# Interface replacements in a nanobody against a BolA family regulator

The target was a BolA family transcriptional regulator from Gammaproteobacteria.

Target sequence: MNSEEITHLIKSGISDAEIHVSSEDNIHFEAIVVSNSFIGKRSIQRHQMIYQCLGDSMGNEIHALTISTYTLDEYSNLRPLK

Starting nanobody, numbered sequentially along the chain: EVQLLESGGGEVQPGGSLRLSCAASGFTFSSNIMSWYRQAPGKQREWVSVILTTGSTRYAESVKGRFTISRDNAKNTLYLQMSSLRAEDTAVYYCAKEVLRFGDFIEAYWGQGTLVTVKP

Modelled complex:
Amino acid sequence: MNSEEITHLIKSGISDAEIHVSSEDNIHFEAIVVSNSFIGKRSIQRHQMIYQCLGDSMGNEIHALTISTYTLDEYSNLRPLK
Amino acid sequence: EVQLLESGGGEVQPGGSLRLSCAASGFTFSSNIMSWYRQAPGKQREWVSVILTTGSTRYAESVKGRFTISRDNAKNTLYLQMSSLRAEDTAVYYCAKEVLRFGDFIEAYWGQGTLVTVKP
Repeated sequence: MNSEEITHLIKSGISDAEIHVSSEDNIHFEAIVVSNSFIGKRSIQRHQMIYQCLGDSMGNEIHALTISTYTLDEYSNLRPLK
Repeated sequence: EVQLLESGGGEVQPGGSLRLSCAASGFTFSSNIMSWYRQAPGKQREWVSVILTTGSTRYAESVKGRFTISRDNAKNTLYLQMSSLRAEDTAVYYCAKEVLRFGDFIEAYWGQGTLVTVKP
């Protein structure tokens, strides 16, 4: 399982998402997901949405996934460091 | 190397319109979040608008309904259509490539800027 495959799975389940998945070792993954499908949802609900996209891969092929989620407004409030 | 070149700035009367362009090279344009910022004299650079690779857009409250961000991936070009311009829109406008990094921060790559002056 690689970052491109994870990206495809998340995109298939949350079609409006901006997705950035990275890994240096294809074992530990970090995912950033931006979507207005997260509006009104708490962090645990957002993570559950992403886990549903990954299905059986979560827990079998993917044991180390760190997830950061944003709505478009939340993303727009971030500032560049410089 | 990332290169961003803004154009289309100039002088305009209040209520007028301008279209800014940003020619991009040195990266895969269609795979990157792009944005506009502006810096008025004596002020800090402020965010104006962003367009995601999905086509989703957001605007600063001060420009909503007056400015439209768009991109042409075939031409590697970002646009900002400005209308109903006001004196407070006077600023240097910067194109930016944005990379969202873990830790809730954005790395930005900046153009040189184009000056927009709205005459009083």

All structures and outcomes here were predicted by a model rather than measured, and real binding may differ.

## S31N/F102Q/A108N

With S31N/F102Q/A108N, predicted binding was essentially unchanged. In CDR3, Phe102 had lain against the target's Glu30, Ala31 and Ile32, whereas glutamine reached only Glu30. The binder's Asn108 met target Pro80 as alanine had, and Asn31 in CDR1 just brushed target His20. The aromatic ring at 102 therefore seemed dispensable. The starting design remained the running best.

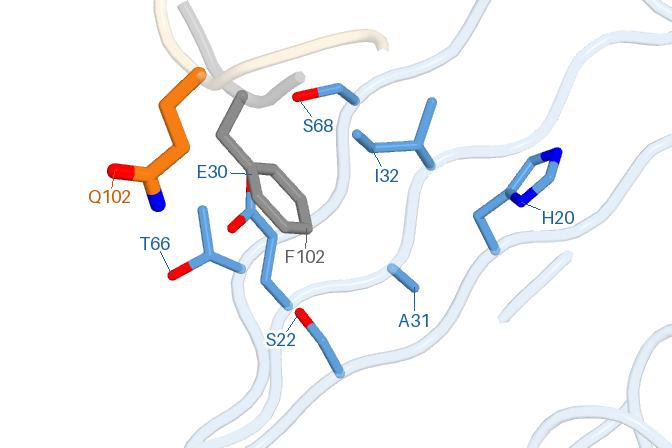
F102Q near Glu30, Ala31 and Ile32, with the old side chain gray, the new one orange and target residues blue. These views use one predicted model apiece and draw its polar contacts as dashes; the description keeps to bonds found in a majority of the models.

## L52K/R58K/F105V

The L52K/R58K/F105V variant ranked far lower, and the model could not place it reliably. In CDR2, Leu52 had touched target Glu18 and Val34, and Arg58 had formed a salt bridge with target Asp73. Phe105 in CDR3 had rested on target Leu81. A charge beside valine or a smaller hydrophobic partner for leucine could each have been costly.

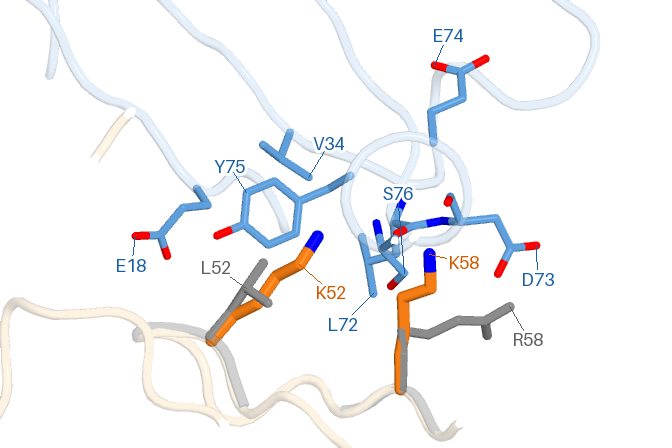
L52K and R58K overlaid on the earlier pose, near target Glu18, Val34, Leu72 and Asp73.

## T54R/L100M

T54R/L100M greatly reduced predicted binding and left no dependable complex. The binder's Thr54 had sat against target Glu18, and its Leu100 against a hydrophobic patch of target Ile32, Tyr70 and Tyr75. Both replacements were longer and more flexible, which may have suited these close contacts poorly.

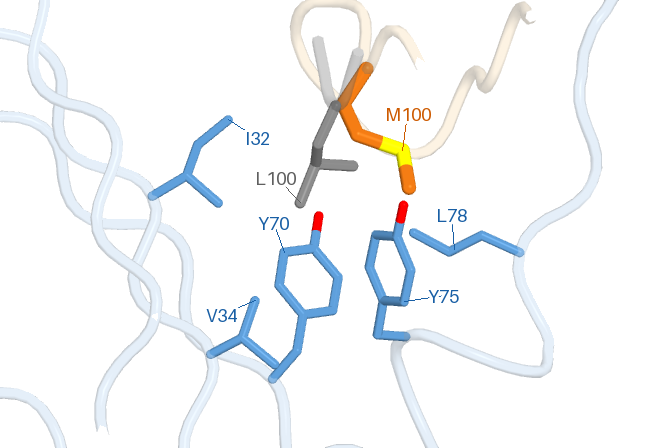
L100M superimposed on the earlier pose, beside target Ile32, Tyr70 and Tyr75.

## T53F/F105Y/A108W

T53F/F105Y/A108W was computed to be strongly unfavorable, with an uncertain binding mode. Thr53 in CDR2 had hydrogen-bonded to target Glu18 through backbone and side chain, and phenylalanine had no hydroxyl to offer. The other replacements added bulk where CDR3 met target Leu81 and Pro80, so the cause could not be isolated.

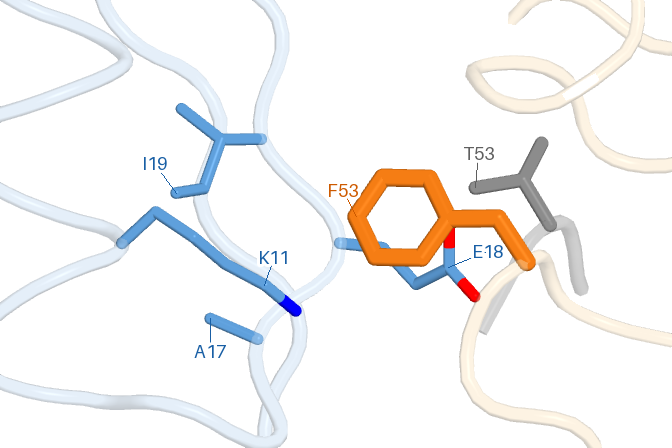
T53F with target Lys11, Ala17, Glu18 and Ile19.

## T53S/L100F/D104N

By the model, T53S/L100F/D104N was much less likely to bind. No trustworthy placement emerged, although the chemistry changed only modestly. Serine retained the hydroxyl used at target Glu18, but a rigid ring at binder position 100 may have fitted poorly among target Ile32, Tyr70 and Tyr75. Neutralizing the binder's Asp104 might also have weakened its hydrogen bond to Tyr70.

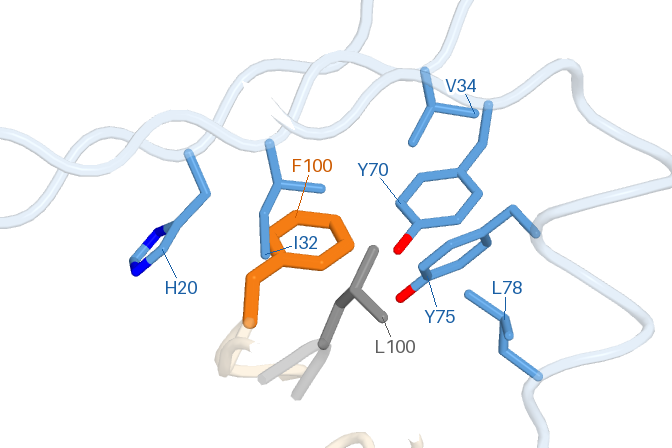
L100F among target Ile32, Tyr70, Tyr75 and Leu78.

## R58D/F102Q

Predicted binding improved with R58D/F102Q. The binder's Asp58 stayed against target Leu72 and exchanged the salt bridge to Asp73 for a hydrogen bond to Ser76 on that helix, despite the like charge nearby. In CDR3, Gln102 kept contact with target Glu30 and this time hydrogen-bonded to Ser68. Elsewhere, binder Leu100 gained target Leu78, while binder Ser56 drew away from Leu72.

Polar partners for the target's serines plausibly outweighed the lost ion pair, though neither replacement was tested alone. Both were carried forward in the new running best.

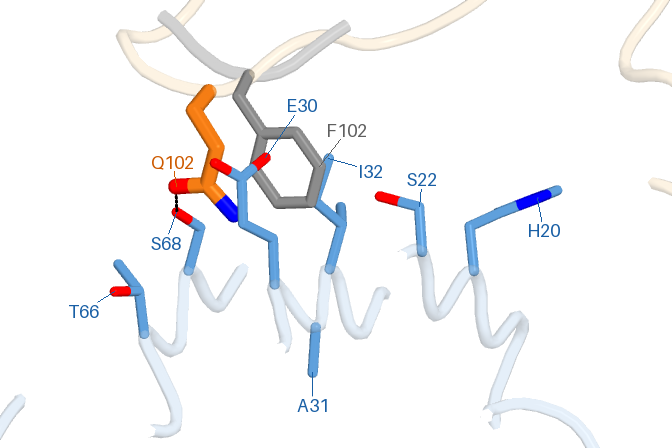
F102Q beside target Glu30, Ala31 and Ser68.

## S31N/L100P/A108N

S31N/L100P/A108N ranked far higher and became the running best. The binder's Pro100 held on to target Ile32 and Tyr75, gave up leucine's contacts with Tyr70 and Leu78, and reached His20. Binder Ile33 also met His20, and binder Gln102 gained a hydrogen bond to the backbone of target Ala31.

Proline's compact ring may have steadied CDR3 and seated it better against the target's strands. The new asparagines left their positions' contacts as they were and had earlier appeared in a neutral variant, which pointed toward proline without proving it responsible.

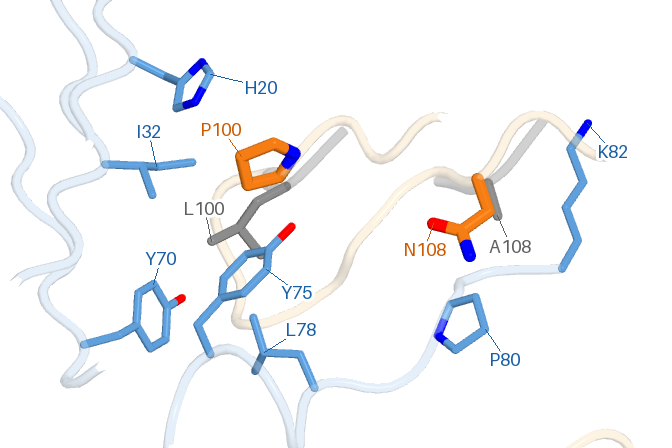
L100P and A108N with target His20, Ile32, Tyr75 and Pro80.

## L52F/T53N/N108D

L52F/T53N/N108D was expected to be a much weaker binder, and its position on the target was unresolved. In the running best, Leu52 lay against target Glu18 and Leu72, next to Thr53 and its hydrogen bonds to Glu18. Reshaping both CDR2 residues may have disturbed that arrangement, while binder Asp108 introduced a charge where the partner had been the target's nonpolar Pro80.

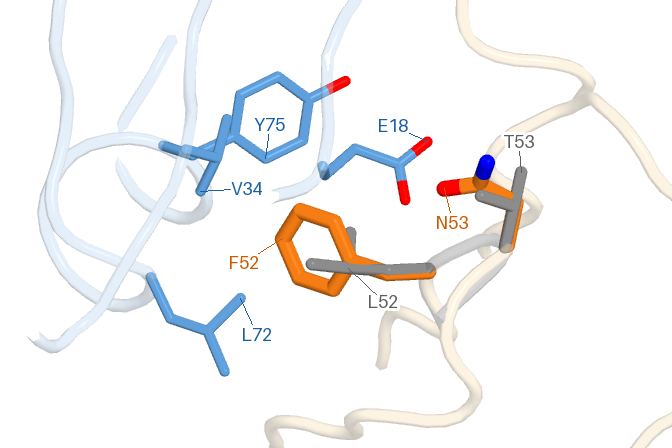
L52F and T53N laid over the earlier pose, near target Glu18, Val34 and Leu72.

## L52N/T54Y

For L52N/T54Y, predicted binding fell sharply, with no credible complex to inspect. Asparagine removed hydrophobic surface that had faced target Leu72. Tyrosine put a large ring where the binder's Thr54 had approached target Glu18 closely enough for a backbone hydrogen bond. Either could have unseated CDR2.

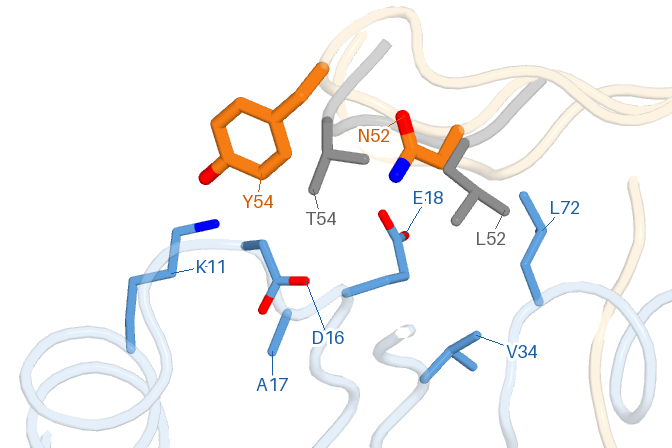
T54Y and L52N on the earlier pose, with target Asp16, Glu18 and Leu72.

## T53E/P100F

The model ranked T53E/P100F far lower and found no convincing placement. Glutamate at binder position 53 would have faced target Glu18 with a like charge in place of a hydrogen-bond donor. Phenylalanine at 100 removed proline's backbone restraint and probably needed more room against target His20, Ile32 and Tyr75.

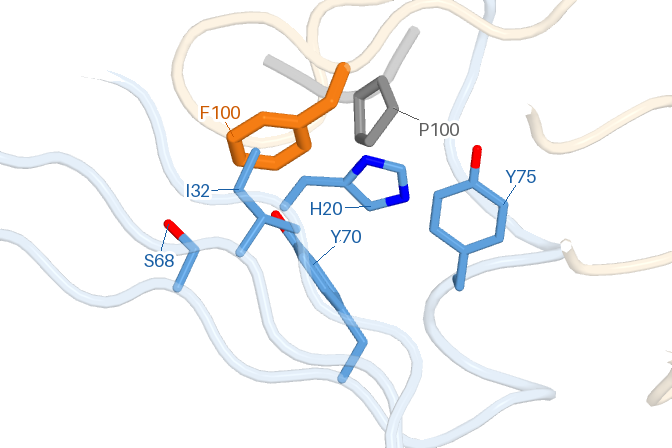
P100F overlaid on the earlier pose, among target His20, Ile32 and Tyr75.

## I33H/L52A/T53N

I33H/L52A/T53N was computed to be highly unfavorable. All the replaced binder residues had touched target Glu18, with Ile33 also reaching the target's His20 and Tyr75. The new geometry was too uncertain to read, but a polar ring, a shortened side chain and an amide may together have undone the fit around the glutamate.

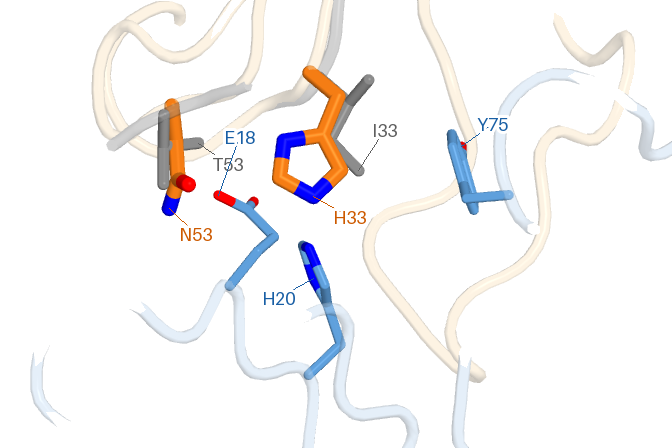
I33H and T53N superimposed on the earlier pose, beside target Glu18, His20 and Tyr75.

## T53S/T54S/P100L

T53S/T54S/P100L reduced predicted binding by a large margin. The binder's Ser53 preserved the hydrogen bonds to target Glu18 but lost threonine's packing, and Ser54 left Glu18 for target Asp16. Restoring Leu100 in CDR3 traded target His20 for Tyr70, and binder Ile33 lost His20 as well.

A new salt bridge between binder Glu98 and target Arg79 did not compensate. The result suggested a role for the threonine methyl groups, the proline, or both.

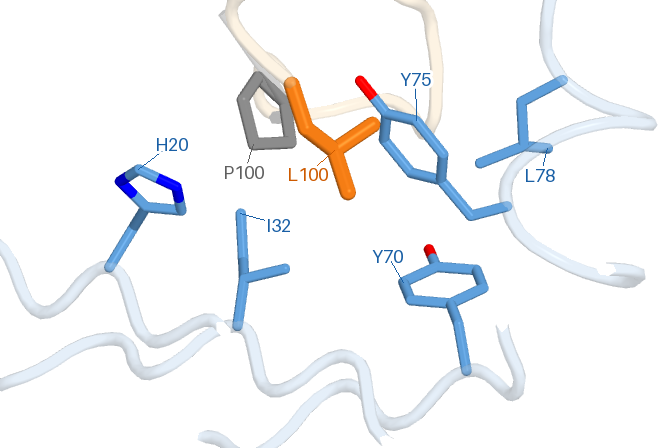
P100L with target His20, Ile32, Tyr70 and Tyr75.

## L52W/T53S/T54S

The L52W/T53S/T54S variant ranked lower than the running best. Its Trp52 added target Val34 and Tyr75 to leucine's contacts, but both serines fitted less closely against target Glu18, and Ser54 lost the backbone hydrogen bond. The nanobody shifted, separating its Tyr37 from target Pro80 and its Asp58 from target Leu72. Broader contact at one position apparently did not repay the losses elsewhere.

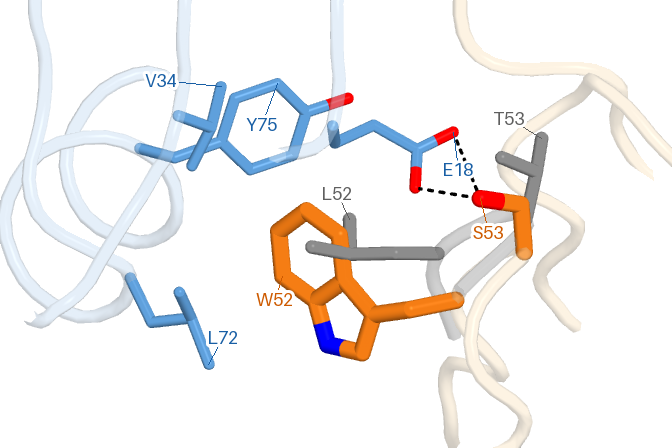
L52W and T53S near target Glu18, Val34, Leu72 and Tyr75.

## L52I/R101Y/D104T

L52I/R101Y/D104T left the nanobody far less likely to bind, by the model, and without a well-defined orientation. Its Arg101 had only grazed target Ile32 and Tyr70, whereas its Asp104 had hydrogen-bonded to Tyr70. Threonine may have been a poorer acceptor for that bond, and isoleucine's branching near the backbone may have altered the fit of CDR2.

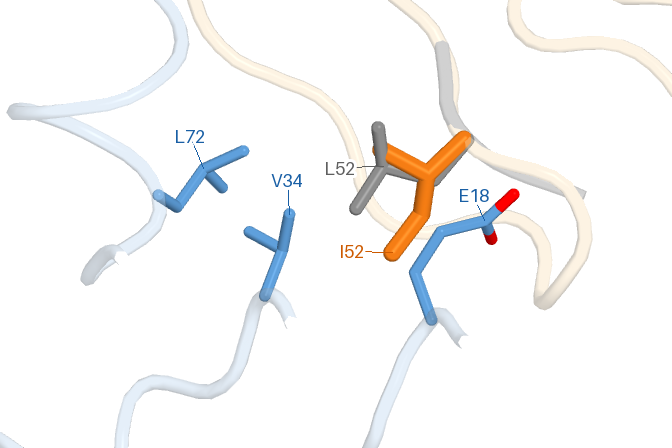
L52I placed on the earlier pose, with target Glu18, Val34 and Leu72.

## D58R/P100L/Q102G

D58R/P100L/Q102G was expected to bind much more weakly. The binder's Arg58 recovered its salt bridge to target Asp73 but lacked aspartate's hydrogen bond to Ser76. In CDR3, Leu100 lost target His20, and Gly102 offered a backbone hydrogen bond to target Glu30 in place of glutamine's bonds to Ala31 and Ser68. Better charge matching seemed insufficient to offset these losses.

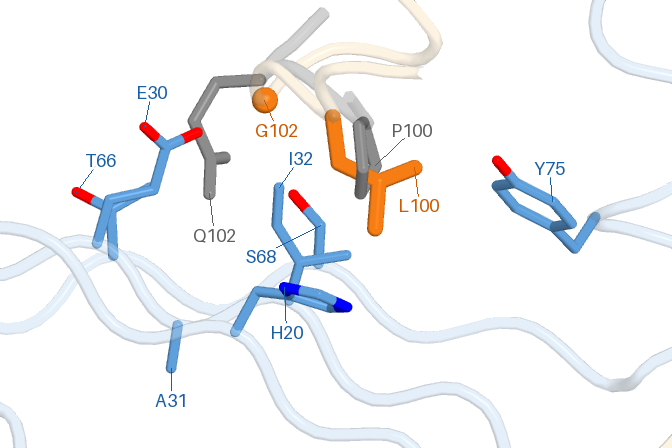
P100L and Q102G with target His20, Glu30, Ala31, Ile32 and Ser68.

## R101F/D104W

With R101F/D104W, predicted binding dropped steeply, and the model settled on no reliable complex. These replacements exchanged charged CDR3 residues for aromatic ones and removed the carboxylate that had accepted a hydrogen bond from target Tyr70. That loss or a change in loop shape could have been responsible.

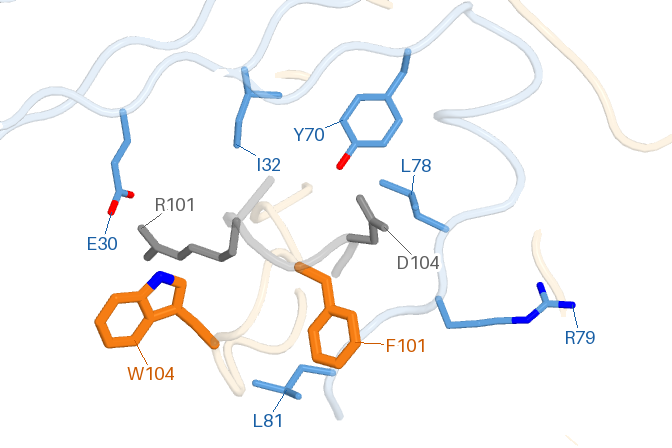
D104W and R101F overlaid on the earlier pose, near target Ile32, Tyr70 and Leu78.

## T53R/T54R

T53R/T54R ranked far below the running best. The binder's Arg53 looked well accommodated, keeping the backbone hydrogen bond to target Glu18 while adding a salt bridge to it and a hydrogen bond to the backbone of target Ile19. Its neighbor Arg54, however, left Glu18, bonded to the backbone of target Ser15 and came near target Lys11. Repulsion from that lysine and a looser hold on Glu18 may have outweighed the gains.

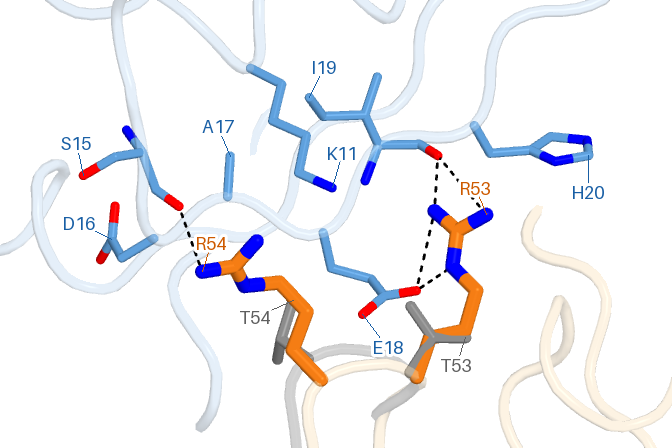
T54R and T53R beside target Lys11, Ser15, Glu18 and Ile19.

## T54A/S56D/D58Y

The computed effect of T54A/S56D/D58Y was strongly unfavorable. In CDR2, Ala54 lost the backbone hydrogen bond to target Glu18 and scarcely reached it, while Tyr58 stayed on target Leu72 without bonding to Ser76. The binder's Asp56, like the serine before it, only skimmed Leu72. Binder Gln102 also lost its bond to target Ala31, so a thinner hydrogen-bond network was a plausible cause.

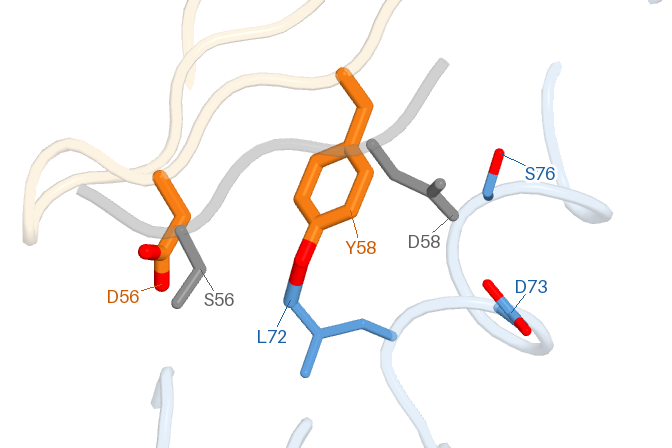
D58Y and S56D with target Leu72, Asp73 and Ser76.

## N31S/N108Y

N31S/N108Y reduced predicted binding. Local contacts did not explain this, since the binder's Ser31 still brushed target His20 and its Tyr108 still met target Pro80. In the framework, however, Tyr37 lost Pro80 and Trp47 moved from target Ser76 to Arg79, which also paired with binder Glu98. The larger ring may have displaced the target's C-terminal tail.

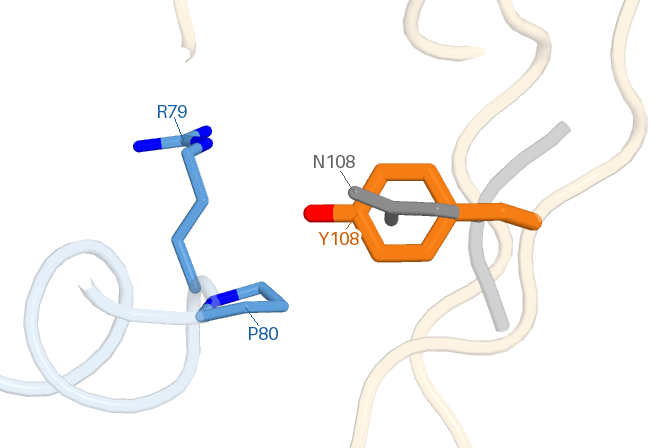
N108Y next to target Arg79 and Pro80.

## The final design: S31N/R58D/L100P/F102Q/A108N

The overall best combined R58D/F102Q with S31N/L100P/A108N. It ranked far above the starting nanobody, and its interface was predicted with confidence.

Final sequence: EVQLLESGGGEVQPGGSLRLSCAASGFTFSNNIMSWYRQAPGKQREWVSVILTTGSTDYAESVKGRFTISRDNAKNTLYLQMSSLRAEDTAVYYCAKEVPRQGDFIENYWGQGTLVTVKP

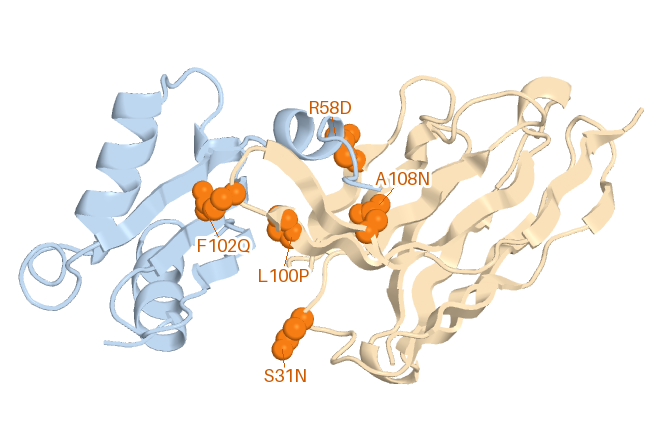
The whole final complex, with the target pale blue, the binder pale orange and side chains that differ from the start as orange spheres.

## What the predictions favored

Around target Glu18, the predictions favored aliphatic Ile33 and Leu52 on the binder, together with compact, hydrogen-bonding Thr53 and Thr54. Every variant that altered any of these ranked lower, although always with several replacements at once.

In CDR3, the preferred combination was a small, rigid Pro100 against target His20, Ile32 and Tyr75, and a polar Gln102 long enough to reach target Ser68 and the Ala31 backbone. The binder's acidic Glu98 and Asp104 hydrogen-bonded to target Tyr75 and Tyr70, respectively, while Asp58 in CDR2 bonded to target Ser76. The target's tail was held by backbone pairing of binder Ile106 with Arg79 and Leu81, and its Pro80 lay against the binder's aromatic Tyr37 and Trp110 and the smaller Asn108.

The predictions argued against variants that enlarged, trimmed or charged the CDR2 threonines, put aromatic rings at binder positions 100 or 108, or removed the carboxylate at 104. New salt bridges were a poor guide, appearing in several variants that ranked lower. On this target the model favored closely fitting side chains and well-placed hydrogen bonds over added bulk or complementary charge.